# Mutations in an antibody Fv against a Haladaptatus ArsR/SmtB family transcription factor

Target sequence: MVQSESRRLDAVFSALSDRKRRRIIDHLSKETDGTATVSELAALSDDPTHSQVHLRHVHLPRLNETKLVEYDARSETVRYRGNQSLEKVISCCLDSDPAL

Starting Fv: VH: QVQLQQSAAELARPGASVKMSCKASGYTFTDYEMHWVKQRPGQGLEWIGYIVPQSGYTEYNQNFKDKTTLTADKSSSTAYMQLNSLTSEDSAVYYCARVDILRQEYYWGQGTLVTVSA VL: DIVLTQSPASLAVSLGQRATISCRASESVTEGRVSFLNWFQQTPGQPPKLLIYGASNLASGVPARFSGSGSGTDFSLNIHPMEEDDTAMYFCQQSYGGTYTFGGGTKLEIK

Computed backbone of the complex, before any changes:
């Protein structure tokens, strides 16, 4: 249990070390149903030129590996799953980021 | 079983266009990206681009932007690639590949040979 | 675009020995702890086959004699022990950039 949570925490911090992924999680956590389309999430980027490619091929796999999100290809929708044991840590990090 | 059946070899003249197909079976066509790859005889692989069949979203290697058009028909579970303004440099085998970016799984078609000859 | 440079272009290895193929990226393909670098095998007349994903993870059904290592810009594919069926072209491929790219390939054959 402690070892599993420590590895999960490491993975979450690694994924959240990138500002674009923090912006994604912050956005999803504020949606009523915790979801957004790939197109909506790509629009959060400061550089829209490659934003959907990076979202699909870099950011979603990184977030998916942590199990914080699920991707539904049929609707092209990302759903925030979160992690109940880590939720306060995630909230605190996002609330403390002045750029969000 | 996942299967990608590509259309038959093409023989074309310089300046013409060809449109090849990649028919998917054994999985839900709209669940995965379809990538296209070029291989000239005895040479390496060049990534052309991909299409998201659900939305029609495409991305292209900049070297192929003016050369290729990727489309998908959800009702027939078929992806298409059109090559325009053919030259001898377009003579190659063209592969489609279904890519699962989350599980890192690749399934390839058998390839379509395009020969451009005066 | 991220350029991948493979070396050597051609390699001959005796049965049972170690084959090592290098792939150098023009910019990092590693983000955090994850490398977006794959290795493919291609036998003549066949489509490519994924061997390694994420620099070091074996793809399903790939024998353990294949291994990958590296991060950032420098990566290696190792085959040990070399077997007759390993005669093929090998390509690295990056999936980090906006455009996927492949290395130029390495022809591996039995000495």
């Amino acid at each position: 249990m402690v070892q599993s949570e420590s590895r999960r925490l490491d993975a979450v911090f690694s994924a959240l070390s990138d500002r674009k992924r923090r912006r994604i999680i912050d956005h999803l956590s504020k949606e009523t149903d915790g979801t957004a389309t790939v197109s909506e999430l790509a629009a959060l980027s400061d550089d829209p030129t490659h934003s959907q490619v990076h979202l699909r091929h870099v950011h979603l796999p990184r977030l998916n590996e942590t199990k914080l999100v699920e991707y539904d290809a049929r609707s092209e929708t990302v759903r925030y799953r979160g992690n109940q044991s880590l939720e306060k840590v995630i909230s605190c990090c996002l609330d403390s980021d002045p750029a969000l | 079983q996942v299967q990608l059946q590509q259309s038959a070899a093409e023989l074309a003249r310089p300046g013409a266009s060809v449109k090849m197909s990649c028919k998917a079976s054994g999985y839900t066509f709209t669940d995965y990206e379809m990538h296209w790859v070029k291989q000239r005889p005895g040479q390496g692989l060049e990534w052309i681009g991909y299409i998201v069949p659900q939305s029609g979203y495409t991305e292209y290697n900049q070297n192929f932007k003016d050369k290729t058009t990727l489309t998908a028909d959800k009702s027939s579970s078929t992806a298409y690639m059109q090559l325009n303004s053919l030259t001898s440099e377009d003579s190659a085998v063209y592969y489609c590949a279904r890519v699962d970016i989350l599980r890192q799984e690749y399934y390839w078609g058998q390839g379509t040979l395009v020969t451009v000859s005066a | 675009d991220i350029v991948l440079t493979q070396s050597p272009a051609s390699l001959a290895v005796s049965l049972g020995q170690r084959a090592t193929i290098s792939c150098r990226a023009s910019e990092s393909v590693t983000e955090g702890r994850v490398s977006f670098l794959n290795w493919f095998q291609q036998t003549p007349g066949q489509p490519p086959k994924l061997l390694i994903y994420g620099a070091s993870n074996l793809a399903s059904g790939v024998p353990a004699r294949f291994s990958g290592s590296g991060s950032g810009t420098d990566f290696s594919l190792n085959i040990h022990p070399m077997e007759e069926d390993d005669t093929a072209m090998y390509f690295c491929q990056q999936s980090y950039g906006g455009t996927y790219t492949f290395g130029g390939g390495t022809k591996l054959e039995i000495k």

The starting Fv sat on the target's largely helical stretch from Q52 to N64, reaching R21 and the segment from Y71 to E76. Both antibody chains converged on target H57.

Binder residues carry HC (heavy chain) or LC (light chain), and unprefixed residues are the target's. Numbering is sequential along each chain. Each design was made from the template, the best design up to that point. All structures and binding outcomes here came from a predictive model, not from measurement.

## HC Y50H and LC Y96T

HC Y50 lay against H57, while LC Y96 touched V58 and made a backbone hydrogen bond to H54. According to the model, the pair likely diminished binding greatly. No reliable pose emerged. Lost tyrosine packing may be why, but neither mutation was tested alone.

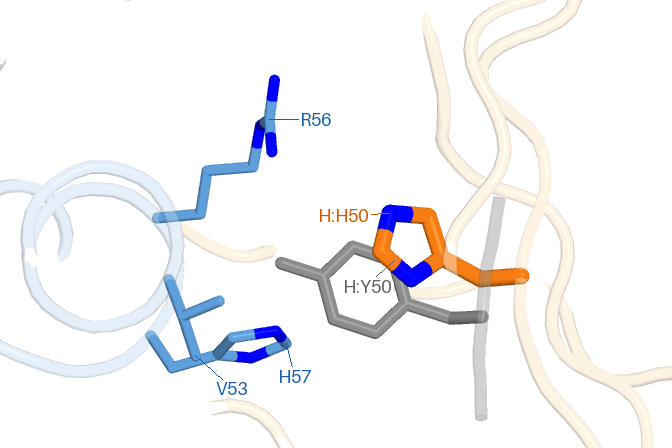
HC Y50H with target V53, R56 and H57 (old side chain gray, new one orange, target blue). Only one of the repeated predictions is pictured each time, with dashes for its possible hydrogen bonds; only those that persist from model to model count as bonds in the text.

## HC E59G

HC E59 rested against V53. The glycine variant seemed, in the prediction, to bind less strongly than the template. Glycine made no lasting contact, suggesting that the glutamate's carbon stem had supplied useful packing.

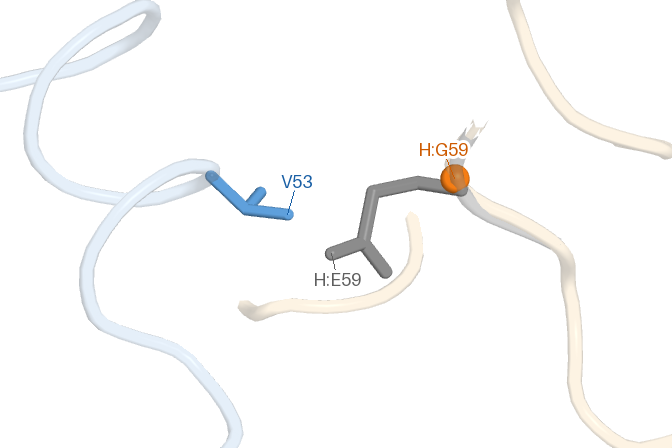
HC E59G with target V53.

## LC Y100R

LC Y100 touched H57 and hydrogen-bonded to it. When binding was computed, the variant did about as well as the template, which was retained. Arginine only grazed H57, but HC E33 gained a salt bridge to R56 and HC L102 reached L60, perhaps compensating.

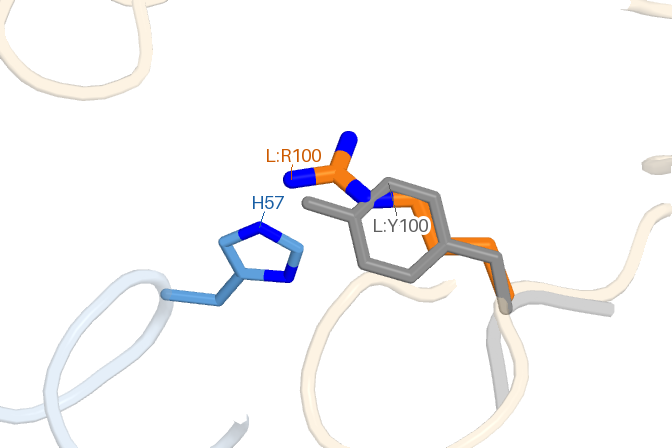
LC Y100R with target H57.

## HC T28S

HC T28 only brushed R74. The mutation amounted to a roughly neutral change in predicted binding and was not kept. Serine had no persistent contact, and there was probably little to lose at this edge.

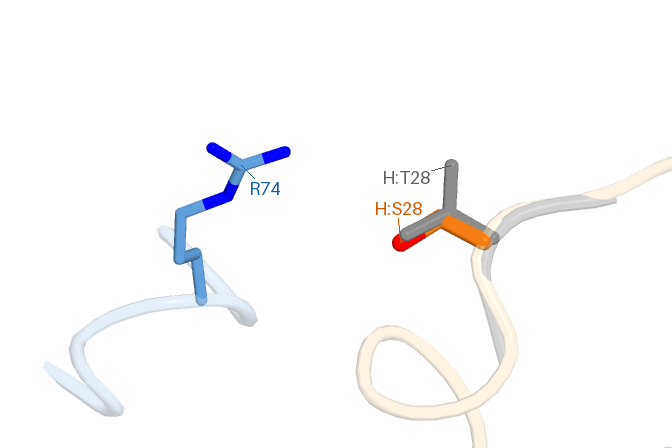
HC T28S with target R74.

## HC E33N, HC Q54T and HC I101Q

HC E33 hydrogen-bonded to H57, HC Q54 to the R74 backbone, and HC I101 lay against R56 and H57. As for this variant, it was predicted to bind far more loosely. The model could not place it confidently. Removing a charge and a hydrophobic side chain beside H57 may have contributed.

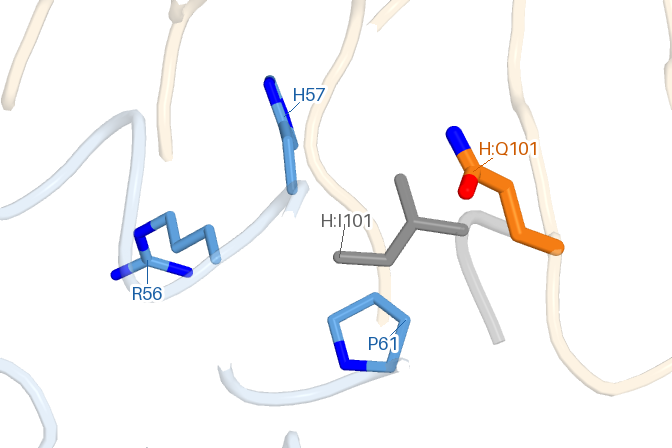
HC I101Q overlaid on the template, with target R56, H57 and P61.

## HC H35T and HC L102W

HC H35 skimmed H57, and HC L102 contacted P61, N64 and Y71. The modelled complex held far less tightly than the template's. Its pose was uncertain. Tryptophan may have been too bulky, or the histidine may have supported neighbouring loops.

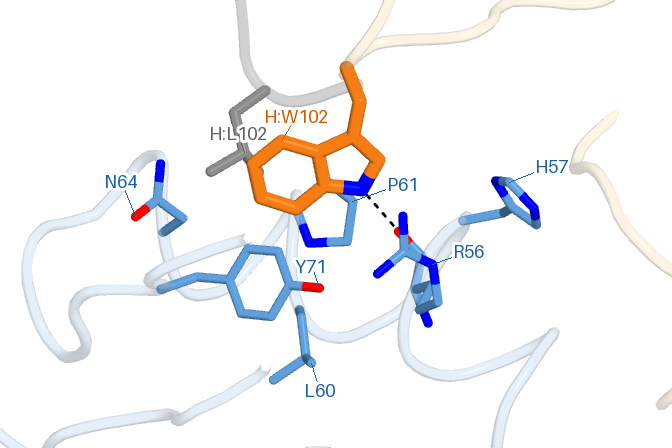
HC L102W with target L60, P61, N64 and Y71.

## HC I101Y

HC I101 sat against R56 and H57. By the model's account, tyrosine likely weakened binding severely. No dependable pose was found, possibly because a long aromatic side chain could not fit the isoleucine's space.

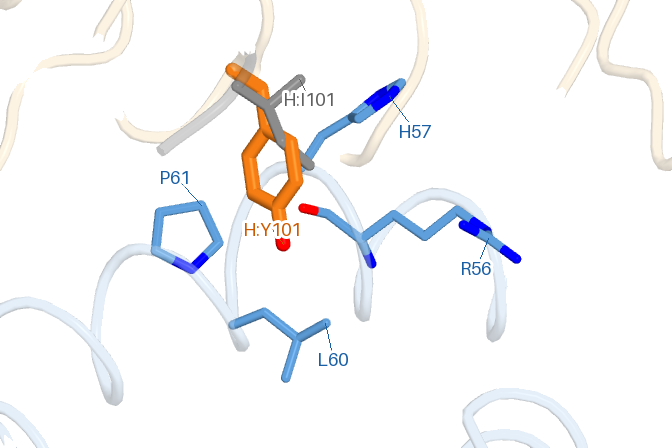
HC I101Y overlaid on the template, with target R56, H57, L60 and P61.

## HC Q54P

HC Q54 touched R74 and hydrogen-bonded to its backbone. The proline variant appeared in the model to bind more strongly, and it became the template. The hydrogen bond was gone, but proline nestled against R74 and E76, and HC V52 also reached E76. The ring may have stiffened CDR-H2 in a shape suited to this surface.

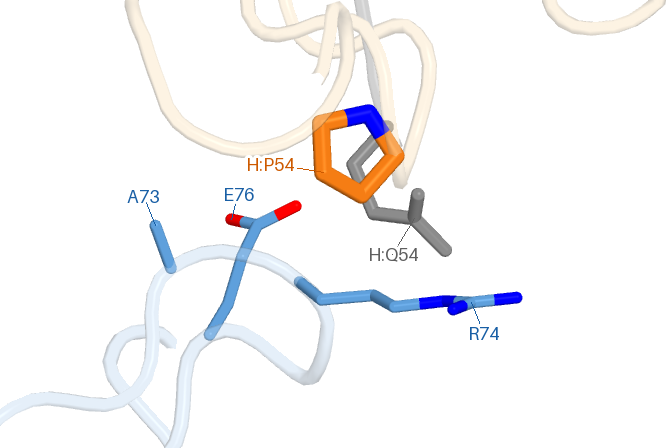
HC Q54P with target A73, R74 and E76.

## LC E31W

LC E31, although near the like-charged D18, formed salt bridges with R21 and R62 and a backbone hydrogen bond to R62. Assessed computationally, the variant bound far less strongly than the template. It had no trustworthy pose, plausibly because a bulky, neutral ring could not replace the salt bridges.

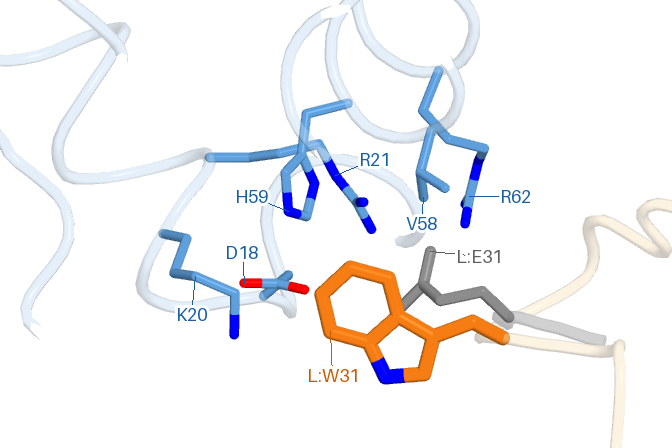
LC E31W overlaid on the template, with target D18, R21 and R62.

## HC T30L and HC L102F

HC T30 grazed A73 and R74, while HC L102 now contacted L60, P61, N64 and Y71. The pair was an upgrade to predicted binding, and both mutations entered the template. HC F102 covered the same residues, and HC L30 only brushed A73. LC Y96 gained packing against H54, while LC E31 lost its backbone bond to R62. Phenylalanine may have filled the largely nonpolar patch better, though its effect was not isolated.

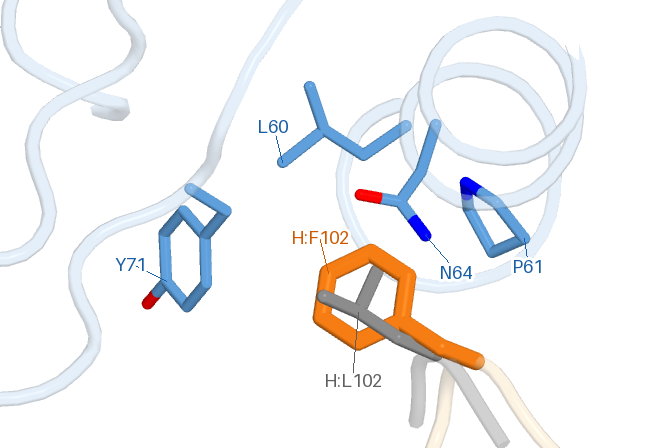
HC L102F with target L60, P61, N64 and Y71.

## HC S55K, LC V34I and LC Y96E

HC S55 hydrogen-bonded to E76, LC V34 touched R62, and LC Y96 lay against H54 and V58, with a backbone bond to H54. For this combination, the prediction was much looser binding. HC K55 touched E76 but hydrogen-bonded to the S75 backbone instead. LC I34 stayed on R62, and LC E96 scarcely reached H54. HC Y50 lost its packing against R56, as did HC V52 against E76. The lost E76 bonds and tyrosine packing could both have mattered.

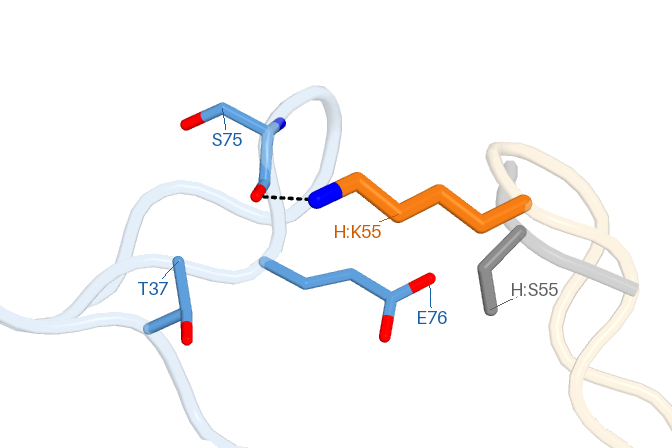
HC S55K with target T37, S75 and E76.

## LC E31D and LC Y100K

LC E31 bridged R21 and R62, and LC Y100 hydrogen-bonded to H57. The computed complex was far weaker than the template's. With no reliable pose, contacts could not show whether the shorter acid, the lysine or their combination was responsible.

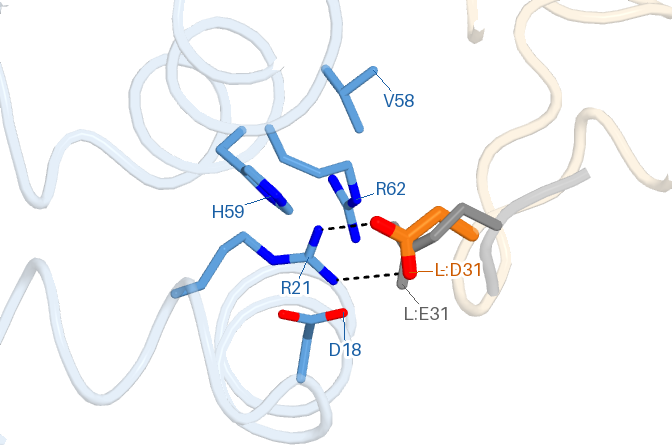
LC E31D with target D18, R21 and R62.

## LC E31W on the HC L30/F102 template

LC E31 still paired with R21 and R62. Going by the model, tryptophan likely reduced binding sharply here too. The pose was again unresolved, consistent with a need for negative charge beside these arginines.

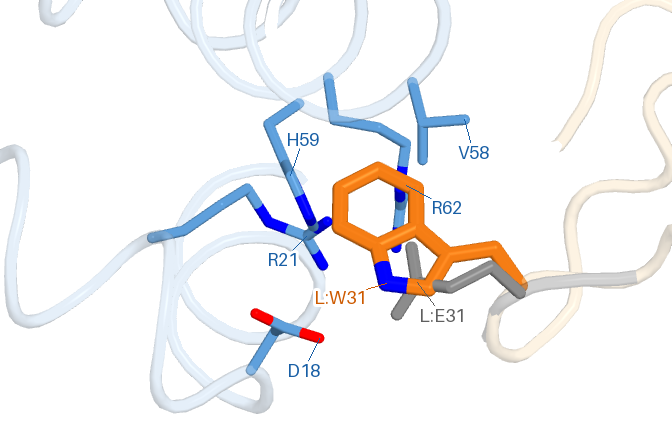
LC E31W overlaid on the template, with target D18, R21, V58 and R62.

## HC S55N

HC S55 held E76 through backbone and side-chain hydrogen bonds. The asparagine variant seemed, as modelled, to bind far less strongly than the template. No convincing pose emerged. Asparagine can also donate hydrogen bonds, so serine's small size and geometry probably mattered.

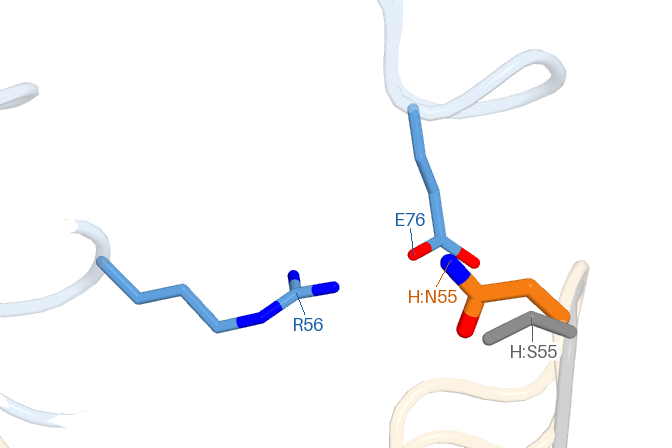
HC S55N overlaid on the template, with target R56 and E76.

## LC V34S and LC G98D

LC V34 leaned on R62, and LC G98 skimmed V53. When target binding was modelled, the variant fell far below the template. Its placement was uncertain. Serine may have given up nonpolar contact, or aspartate may have strained CDR-L3.

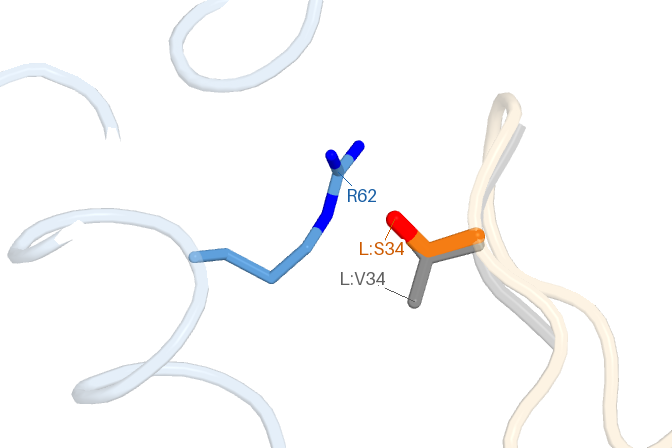
LC V34S overlaid on the template, with target R62.

## HC F102A

HC F102 covered L60, P61, N64 and Y71. Alanine was a major downgrade to predicted binding. The Fv adopted a different pose, with HC A102 against A42 and A43, suggesting that a substantial hydrophobic side chain had anchored the original one.

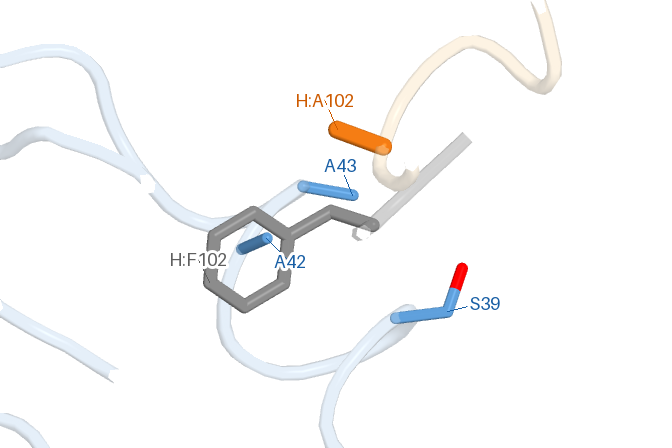
HC F102A with the template superimposed, and target S39, A42 and A43.

## HC E33T

HC E33 pressed against H57 and hydrogen-bonded to it. As for threonine here, it was expected to loosen binding greatly. The model settled on no clear pose. Like the asparagine tried earlier, threonine is shorter and uncharged, and may have failed to reach H57.

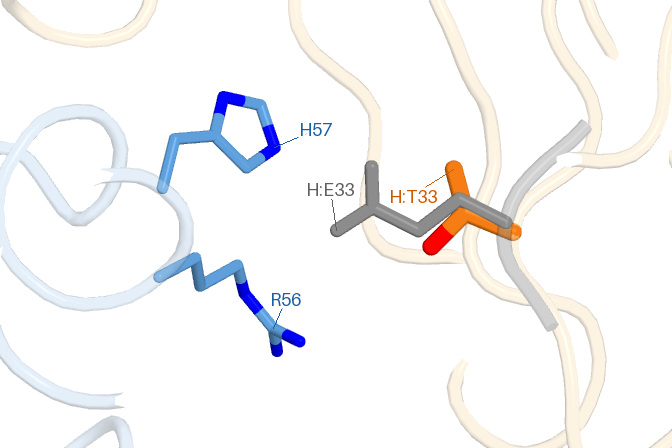
HC E33T overlaid on the template, with target R56 and H57.

## LC E31D, LC G97A and LC Y100L

LC E31 bridged R21 and R62, LC G97 grazed V53 and H54, and LC Y100 hydrogen-bonded to H57. The predicted complex held more tightly than the template's, and all three mutations were kept. LC D31, still near D18, preserved the salt bridges and added contact with V58. LC A97 only brushed H54, and LC L100 lightly touched V53 and H57. No single mutation can be credited, but the earlier loss with LC E31D may have reflected its pairing with LC Y100K.

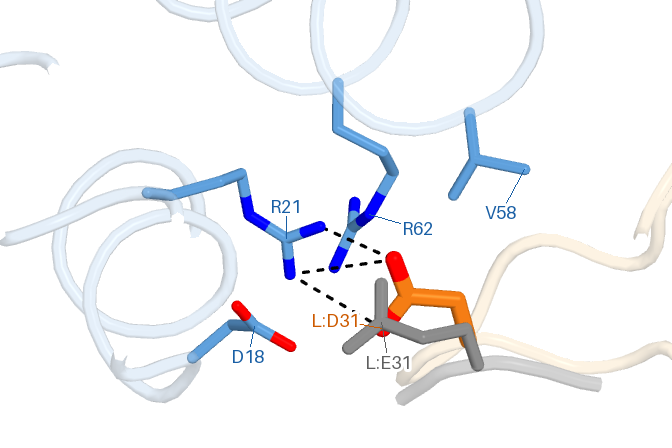
LC E31D with target D18, R21, V58 and R62.

## The final design and what the predictions favored

The best design carried HC T30L, HC Q54P, HC L102F, LC E31D, LC G97A and LC Y100L. It was predicted to bind far better than the starting Fv, with a confidently modelled interface.

Final sequence: VH: QVQLQQSAAELARPGASVKMSCKASGYTFLDYEMHWVKQRPGQGLEWIGYIVPPSGYTEYNQNFKDKTTLTADKSSSTAYMQLNSLTSEDSAVYYCARVDIFRQEYYWGQGTLVTVSA VL: DIVLTQSPASLAVSLGQRATISCRASESVTDGRVSFLNWFQQTPGQPPKLLIYGASNLASGVPARFSGSGSGTDFSLNIHPMEEDDTAMYFCQQSYAGTLTFGGGTKLEIK

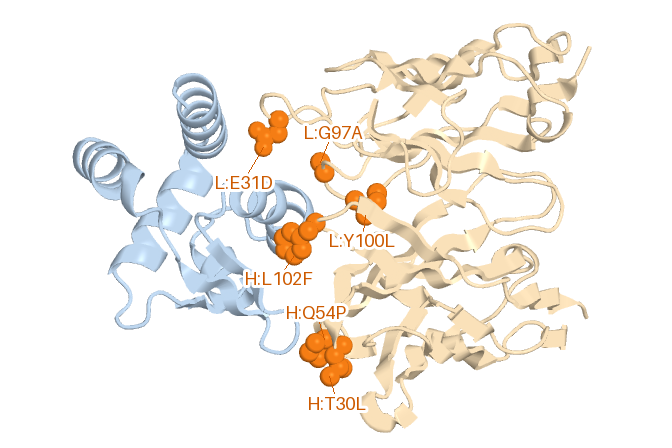
The final complex, with the target pale blue, the binder pale orange and mutated side chains as orange spheres.

The predictions favored surrounding H57 with glutamate at HC 33, isoleucine at HC 101 and, less certainly, tyrosine at HC 50. The patch of L60, P61, N64 and Y71 suited leucine or phenylalanine at HC 102. Beside R74 and E76, the model preferred proline at HC 54 and a small hydroxyl at HC 55. R21 and R62 called for an acid at LC 31, while LC V34, LC F36 and LC Y96 together covered V58 and R62. The hydrogen bond from LC 100 to H57 was dispensable.

The predictions argued against tryptophan at LC 31, threonine at HC 33, larger side chains at HC 55, glycine at HC 59, tyrosine at HC 101 and alanine at HC 102. Tryptophan at HC 102, lysine at LC 100 and replacements of LC Y96 were also suspect, but were tested only alongside other mutations.